# Fitting an antibody to a helix and loop of Cas2

A tryptophan sits on a helix of Cas2, a CRISPR-associated endoribonuclease from a Leptospiraceae bacterium, just ahead of a loop rich in acidic residues. That helix and loop make up most of the site for the antibody Fv followed here. Every structure and outcome below is computed, and none has been checked by experiment.

The target: MKNLWIISYDISNPKRLRKVAKFLEGYGTRIQESVFKVYVNDRDIEKIKWELTKKIEEIDSIFYFRFCNSCAERIQNQNPKLFQFDKDLTFRIF

The starting antibody: VH: EVQLQQSGAELVRPGALVKLSCKASGFTLAYKRIHWVKQRPEQGLEWIGWILAAKRDTIYDPRFRGKASITADTSSNTAYLQLSSLTSEDAAVYYCATGARGIPGTPYYWGQGTTLTVSA VL: DIQMTQSPSSLFASLGGKVTITCKASQDIIGELAWFQHKPGKGPRLLIHYAKHLAPGIPSRFSGSGSGRDYSFSISNLEPEDIATYYCLQFSNGQTFGGGTKLEIK

The predicted pose of the binder on its target:
Amino acid sequence: MKNLWIISYDISNPKRLRKVAKFLEGYGTRIQESVFKVYVNDRDIEKIKWELTKKIEEIDSIFYFRFCNSCAERIQNQNPKLFQFDKDLTFRIF
Amino acid sequence: EVQLQQSGAELVRPGALVKLSCKASGFTLAYKRIHWVKQRPEQGLEWIGWILAAKRDTIYDPRFRGKASITADTSSNTAYLQLSSLTSEDAAVYYCATGARGIPGTPYYWGQGTTLTVSA
Amino acid sequence: DIQMTQSPSSLFASLGGKVTITCKASQDIIGELAWFQHKPGKGPRLLIHYAKHLAPGIPSRFSGSGSGRDYSFSISNLEPEDIATYYCLQFSNGQTFGGGTKLEIK
Repeated sequence: MKNLWIISYDISNPKRLRKVAKFLEGYGTRIQESVFKVYVNDRDIEKIKWELTKKIEEIDSIFYFRFCNSCAERIQNQNPKLFQFDKDLTFRIF
Repeated sequence: EVQLQQSGAELVRPGALVKLSCKASGFTLAYKRIHWVKQRPEQGLEWIGWILAAKRDTIYDPRFRGKASITADTSSNTAYLQLSSLTSEDAAVYYCATGARGIPGTPYYWGQGTTLTVSA
Repeated sequence: DIQMTQSPSSLFASLGGKVTITCKASQDIIGELAWFQHKPGKGPRLLIHYAKHLAPGIPSRFSGSGSGRDYSFSISNLEPEDIATYYCLQFSNGQTFGGGTKLEIK
């Protein structure tokens, strides 16, 4: 079963920041400067966590927010070009 | 060559206060979580908390709040565990530990342990 | 806080055999679990990180599995050096050790 995950990070080192962002671009869409959305199952989110832990240091911060589908459908966005969730279509063209 | 060198065994009286030290070499202590772990034979391993000095973050297991105080001196690359109002329940071996590159968030390198004895 | 229930508390096993130890978390930890070996007079030794990944230098007869709240750890082809106490550790929110499993080989 796939869920929407919002991944938010605070990474001060520019090189590590770029590596994390480039990795996450392979799974989902940037919705703010340091925030990505991904629509994945538990196996894939565990893989994402494992790969990200190898790219960061302990002074860096990453949060993982899992949403149920009904909660994800209710996410409000003042700029709809940047975020739109549809469980029947996991990609959004901007 | 990451090493954690802990202070020597302590014998203290009930109600006293003790401060245990953990000196790091081979890395800058301020940028790594330094964990403290209590080991008693019948209760196994108990995580006390960690400090991340560069972020001024200190986290405790709720069971050790009011008992333990974790601090660090970045200029001496040393972490400290202070235990107050000592009782026989505090008699244990205390370990400090830190992670490794590529294995963050989990203790990997361990100090040799410090034995604390509490006697009347 | 997250509670860890580890079972069994003790095991007897034969050389060359296989044992399995379980840990259950009180809430989802989504793979943020490690397994440690602890022998008297030494600091704990990391065996498994992120539920299923071997730590450096750990032989493949050690393995881990599980997800969510339920995790398993196995040792196959048991050797005398495997006599130890084994602990799980969650590191999702704070850290919590399981109660430990004492392994004896007969």

Residues are numbered sequentially along each chain, not by an antibody scheme. In the starting model, the light chain faces the target's helix around W50, while the heavy chain meets its E57, E58 and I59. Each mutant is made from, and compared with, the best design so far, which we call the working design.

## 1. Light-chain Y50P

Is light-chain Y50P likely to make the antibody stickier? No, it is predicted to be far less sticky. The CDR-L2 tyrosine lies against the target's K49, W50 and T53, and with proline the complex cannot be modelled reliably. Losing the broad ring while constraining the backbone is a plausible cause.

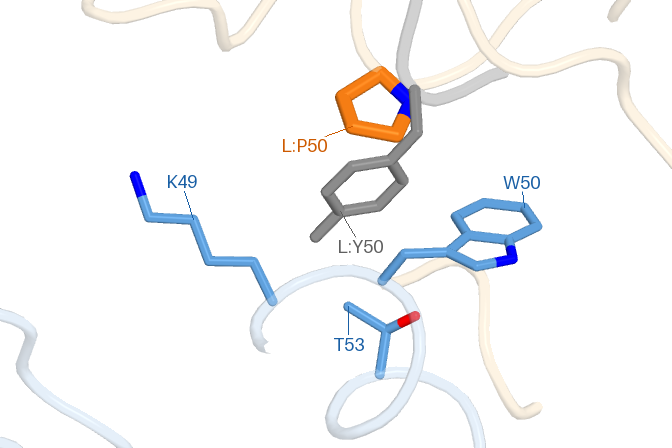
Light-chain Y50P by target K49, W50 and T53, with the old side chain gray, the new one orange and target residues blue. Only one of the repeated predictions is pictured each time, with dashes for its possible hydrogen bonds; the text counts only contacts that most of the models share.

## 2. Heavy-chain R33K

Is heavy-chain R33K enhancing, neutral or detrimental? Neutral, by prediction. In CDR-H1, lysine repeats arginine's contact and backbone hydrogen bond with target E58, though heavy-chain P104 slips off that glutamate. Either long, positive side chain seems to serve, and R33 stays.

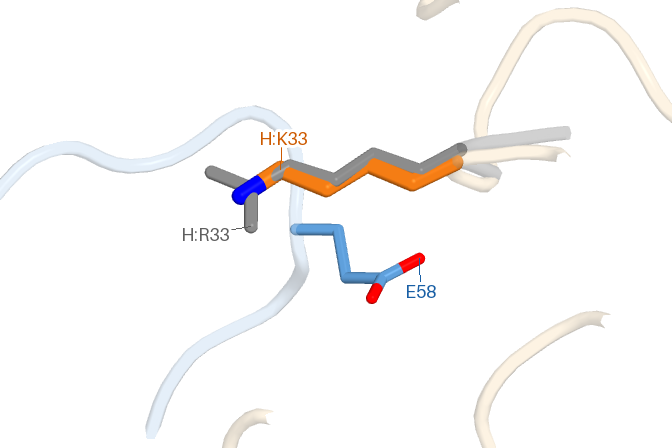
Heavy-chain R33K beside target E58.

## 3. Light-chain D28T

Is light-chain D28T likely to strengthen binding? No, it probably weakens it. The CDR-L1 aspartate forms a salt bridge with target R66, whereas uncharged threonine finds no lasting partner. Heavy-chain P104 also leaves E58, but that happens harmlessly with R33K, so the lost charge pair is the likelier cause.

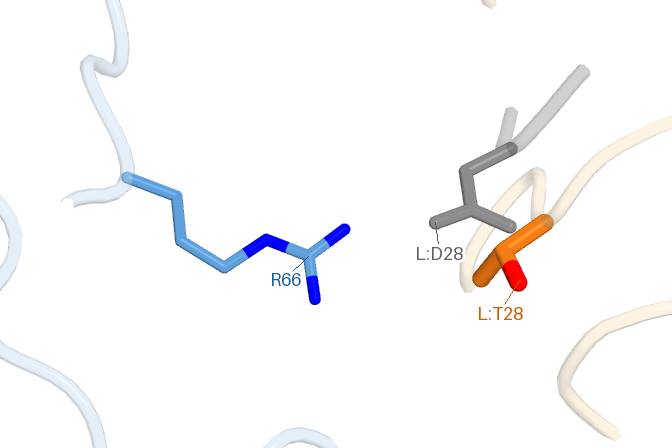
Light-chain D28T beside target R66.

## 4. Light-chain G31P/Y50W

Should we expect light-chain G31P/Y50W to boost binding? No, expect a decline. Proline in CDR-L1 rests against target E46, which glycine only grazes, and tryptophan keeps the tyrosine's neighbours, target K49, W50 and T53. Heavy-chain P104 again loses E58. These contacts do not explain the decline, and neither mutation can be singled out.

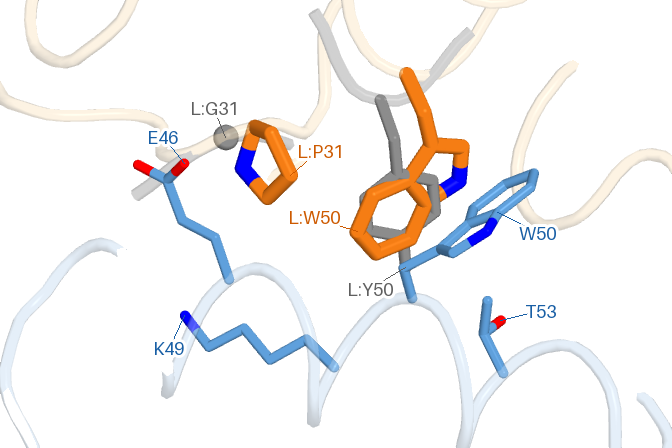
Light-chain G31P/Y50W with target E46, K49, W50 and T53.

## 5. Light-chain H53D

How does light-chain H53D bind compared with the working design? Far more weakly, the prediction says. The CDR-L2 histidine leans on target W50, and the aspartate mutant yields no trustworthy docking. A small, charged carboxylate is probably a poor substitute for a ring beside tryptophan.

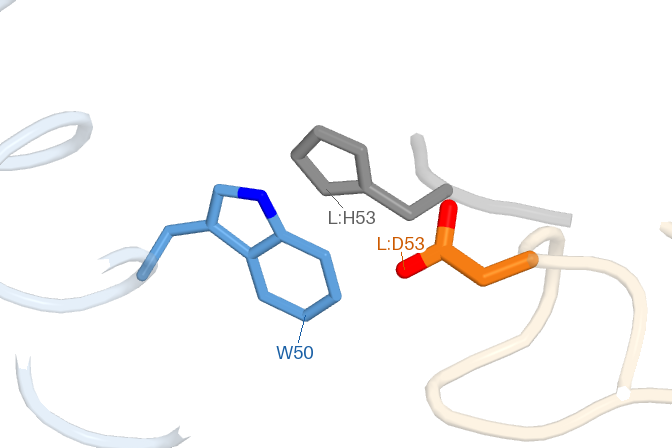
Light-chain H53D beside target W50.

## 6. Light-chain I30L/Y50K

Does light-chain I30L/Y50K cost us anything? Yes, a large loss of binding is predicted. Light-chain I30 touches target E46 and Y50 covers the helix, but the mutant has no dependable binding mode. Putting a lysine near target K49 could bring repulsion, although the leucine may share the blame.

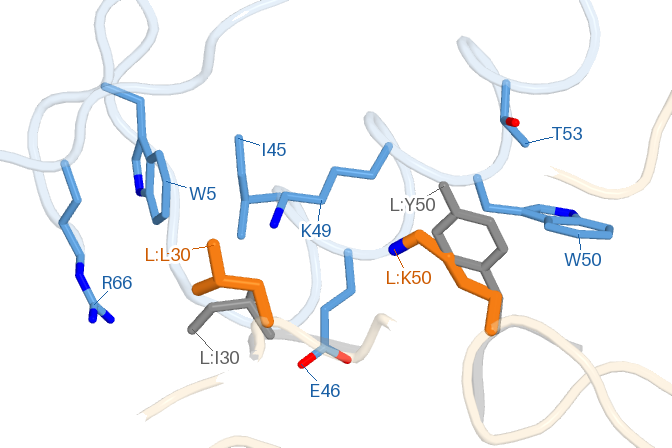
Light-chain I30L/Y50K, laid onto the earlier design's pose, with target W5, I45, E46, K49, W50, T53 and R66.

## 7. Heavy-chain G105D

Is heavy-chain G105D likely to make the antibody stickier? No, binding is likely about unchanged. This CDR-H3 position trades a backbone hydrogen bond with target E58 for a hydrogen bond with T53. Heavy-chain K32 and G99 pick up E58, and light-chain I30 gains a backbone hydrogen bond with target K49. The rearrangement brings no clear advantage, so we still have the starting design.

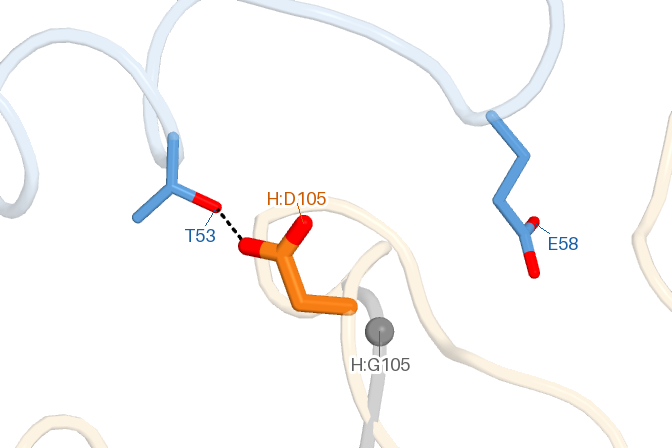
Heavy-chain G105D with target T53 and E58.

## 8. Heavy-chain P104L

Does heavy-chain P104L count as enhancing, neutral or detrimental? Enhancing, in the prediction. The CDR-H3 proline touches target T53 and E58, and leucine extends that footprint to I56 and E57. Even acidic residues offer carbon stems to rest against, and fuller contact with the loop probably helps. L104 joins the working design.

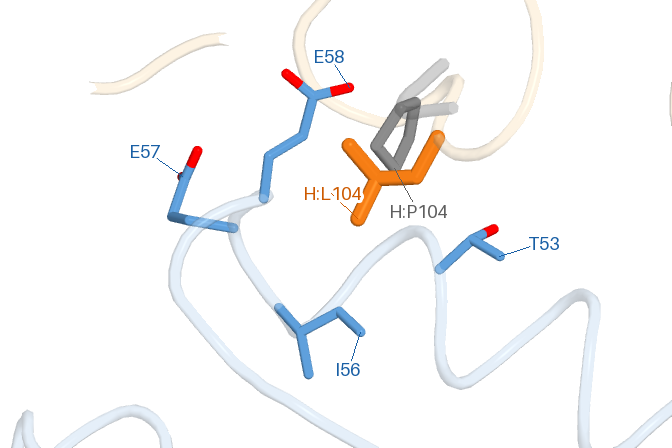
Heavy-chain P104L with target T53, I56, E57 and E58.

## 9. Heavy-chain K32Y/light-chain Y50I

Is heavy-chain K32Y/light-chain Y50I likely to strengthen binding? No, it probably weakens it greatly. In the working design, the CDR-H1 lysine forms a salt bridge with target E58. Tyrosine still touches E58 and hydrogen-bonds to E57, but has no charge to offer.

The light-chain isoleucine meets target E46 and W50 while giving up K49 and T53. Heavy-chain L104 also loses T53 and I56, though G105 regains its backbone bond to E58. With both chains disturbed, the damage cannot be assigned to one mutation.

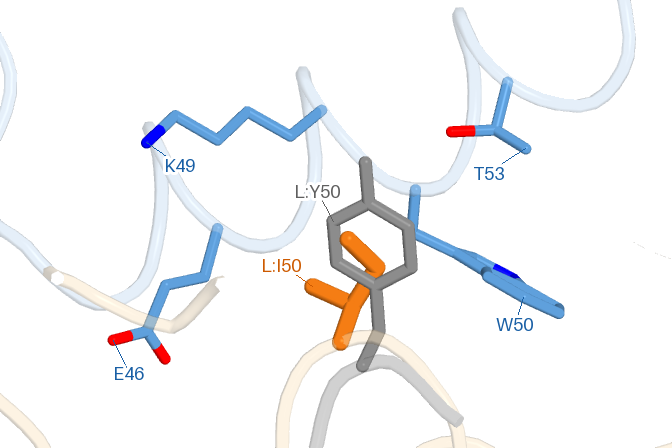
Light-chain Y50I with target E46, K49, W50 and T53.

## 10. Heavy-chain G105T/light-chain G31V

Should we expect heavy-chain G105T/light-chain G31V to boost binding? Yes, a boost is likely. Valine settles against target E46, where glycine hardly reaches, while heavy-chain position 105 has no persistent target contact before or after. Heavy-chain K32 adds packing against E58, and L104 lets go of T53.

Filling space beside the helix is a tempting explanation, but proline also reaches E46 in the unsuccessful G31P/Y50W pair, and threonine could act through loop shape. The credit is shared, and both mutations enter the working design.

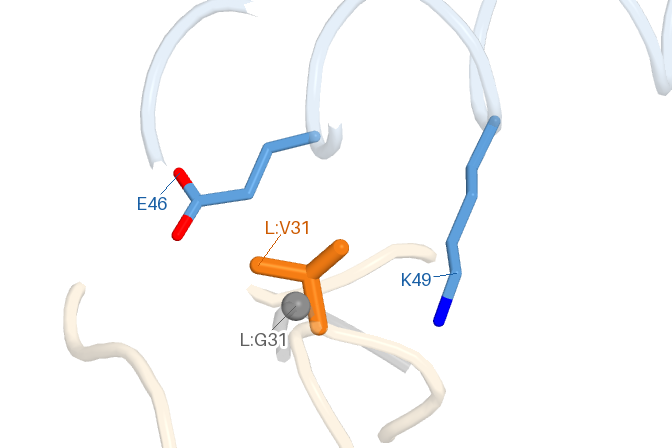
Light-chain G31V with target E46 and K49.

## 11. Light-chain H53Y

How does light-chain H53Y compare with the working design? It is predicted to bind more weakly. Both rings touch target W50, so contacts alone do not explain the drop. Together with H53D, this suggests that histidine's particular size and polarity suit the spot.

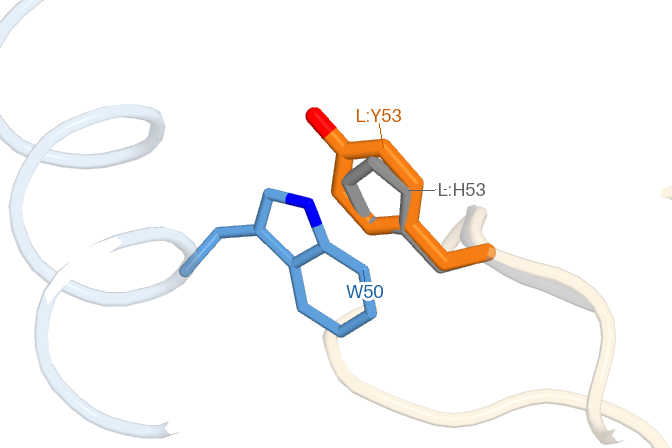
Light-chain H53Y beside target W50.

## 12. Heavy-chain Y31H

Does heavy-chain Y31H cost us anything? No, predicted binding holds about level. By now this CDR-H1 tyrosine only brushes target E58 and I59, and histidine does the same. So light a contact probably cannot tell the rings apart, and Y31 stays.

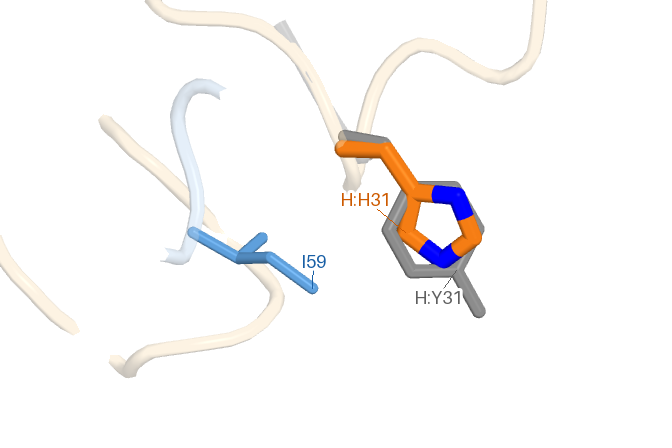
Heavy-chain Y31H beside target I59.

## 13. Light-chain Y50A

Is light-chain Y50A likely to make the antibody stickier? No, likely far less sticky. The tyrosine now spans target K49, W50 and T53 and hydrogen-bonds to T53, whereas alanine reaches only W50. Light-chain I30 and E32 lose their backbone bond and packing, respectively, with K49, although heavy-chain L104 recovers T53. This single mutation suggests that the tyrosine both covers the helix and steadies its neighbours.

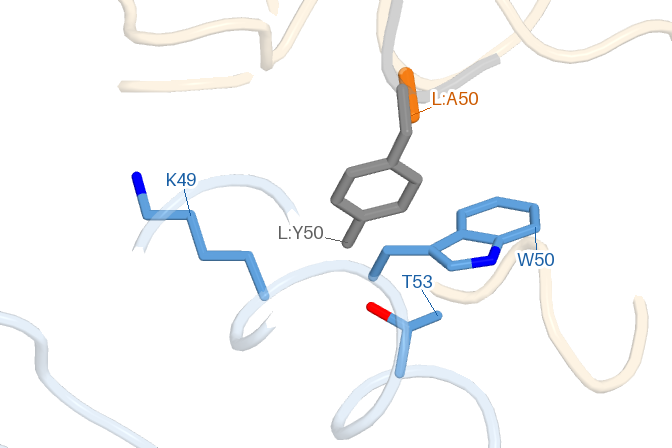
Light-chain Y50A with target K49, W50 and T53.

## 14. Heavy-chain L104K

Is heavy-chain L104K enhancing, neutral or detrimental? It is predicted to be neutral. Lysine lies along target I56, E57 and E58 just as leucine does, with no new salt bridge despite the nearby acids. Its carbon chain seems to do the work, and L104 stays.

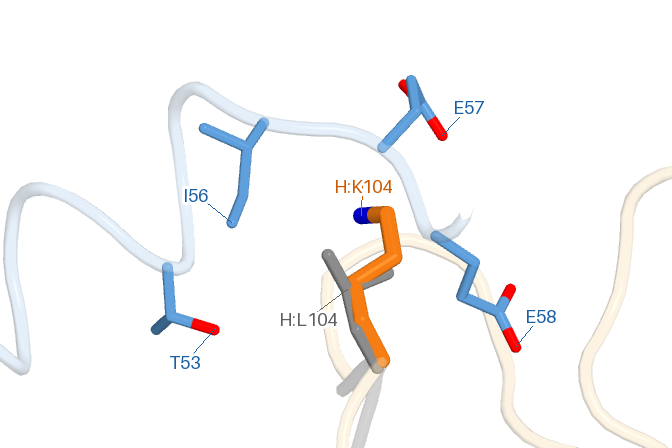
Heavy-chain L104K with target T53, I56, E57 and E58.

## 15. Heavy-chain L104V

Is heavy-chain L104V likely to strengthen binding? Yes, likely. Valine keeps target I56, E57 and E58, and heavy-chain G99 gains a backbone hydrogen bond with E58. A compact side chain may let CDR-H3 settle closer than leucine or lysine allows, while covering more of the loop than proline. V104 is carried forward.

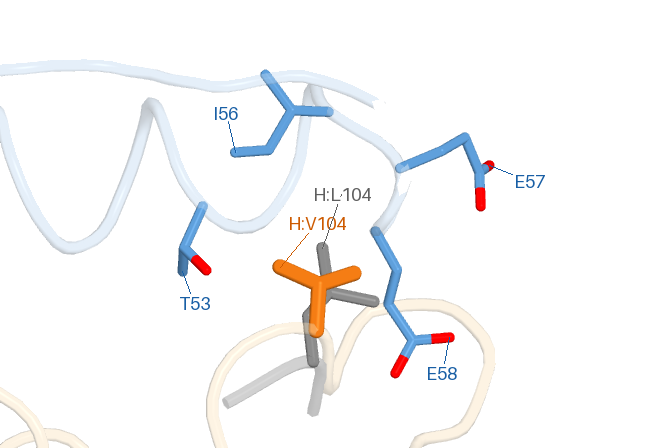
Heavy-chain L104V with target T53, I56, E57 and E58.

## What this target wants

The best design carries heavy-chain P104V/G105T and light-chain G31V. It has a confidently modelled interface and is predicted to bind far better than the start.

Its sequence: VH: EVQLQQSGAELVRPGALVKLSCKASGFTLAYKRIHWVKQRPEQGLEWIGWILAAKRDTIYDPRFRGKASITADTSSNTAYLQLSSLTSEDAAVYYCATGARGIVTTPYYWGQGTTLTVSA VL: DIQMTQSPSSLFASLGGKVTITCKASQDIIVELAWFQHKPGKGPRLLIHYAKHLAPGIPSRFSGSGSGRDYSFSISNLEPEDIATYYCLQFSNGQTFGGGTKLEIK

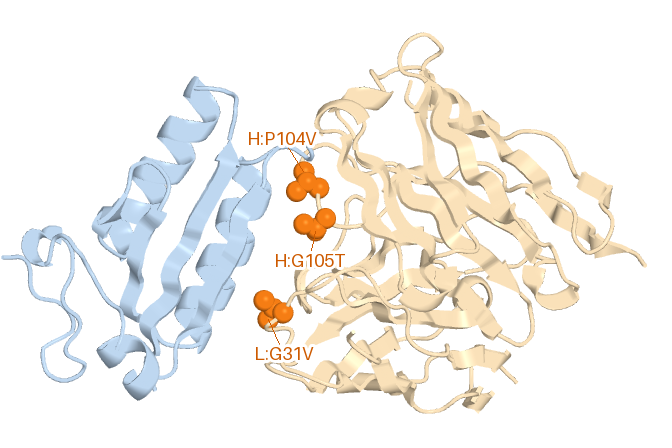
The final complex, with the target pale blue, the antibody pale orange and the side chains that differ from the start as orange spheres.

On the target's helix, the predictions favor light-chain tyrosine at 50, spanning K49, W50 and T53, and histidine at 53 against W50. Light-chain H49 also touches W50, though it is never varied. The light chain's acids meet the target's positive charges, D28 with R66 and E32 with K49, while its I30 touches target W5. Light-chain V31 against target E46 is favored in company with heavy-chain T105.

At the acidic loop, the predictions favor a compact, hydrophobic valine at heavy-chain 104, against target I56, E57 and E58. Positive heavy-chain residues surround it, with K32 pairing with target E58, K55 with D10, and either arginine or lysine serving at 33. Heavy-chain Y31, L52 and K55 flank target I59, and position 31 tolerates histidine.

The changes to avoid, by these predictions, are removing the charge of light-chain D28 and replacing light-chain H53 or Y50. Every mutant that alters either ring, alone or in a pair, is predicted to bind more weakly, even when another aromatic takes its place.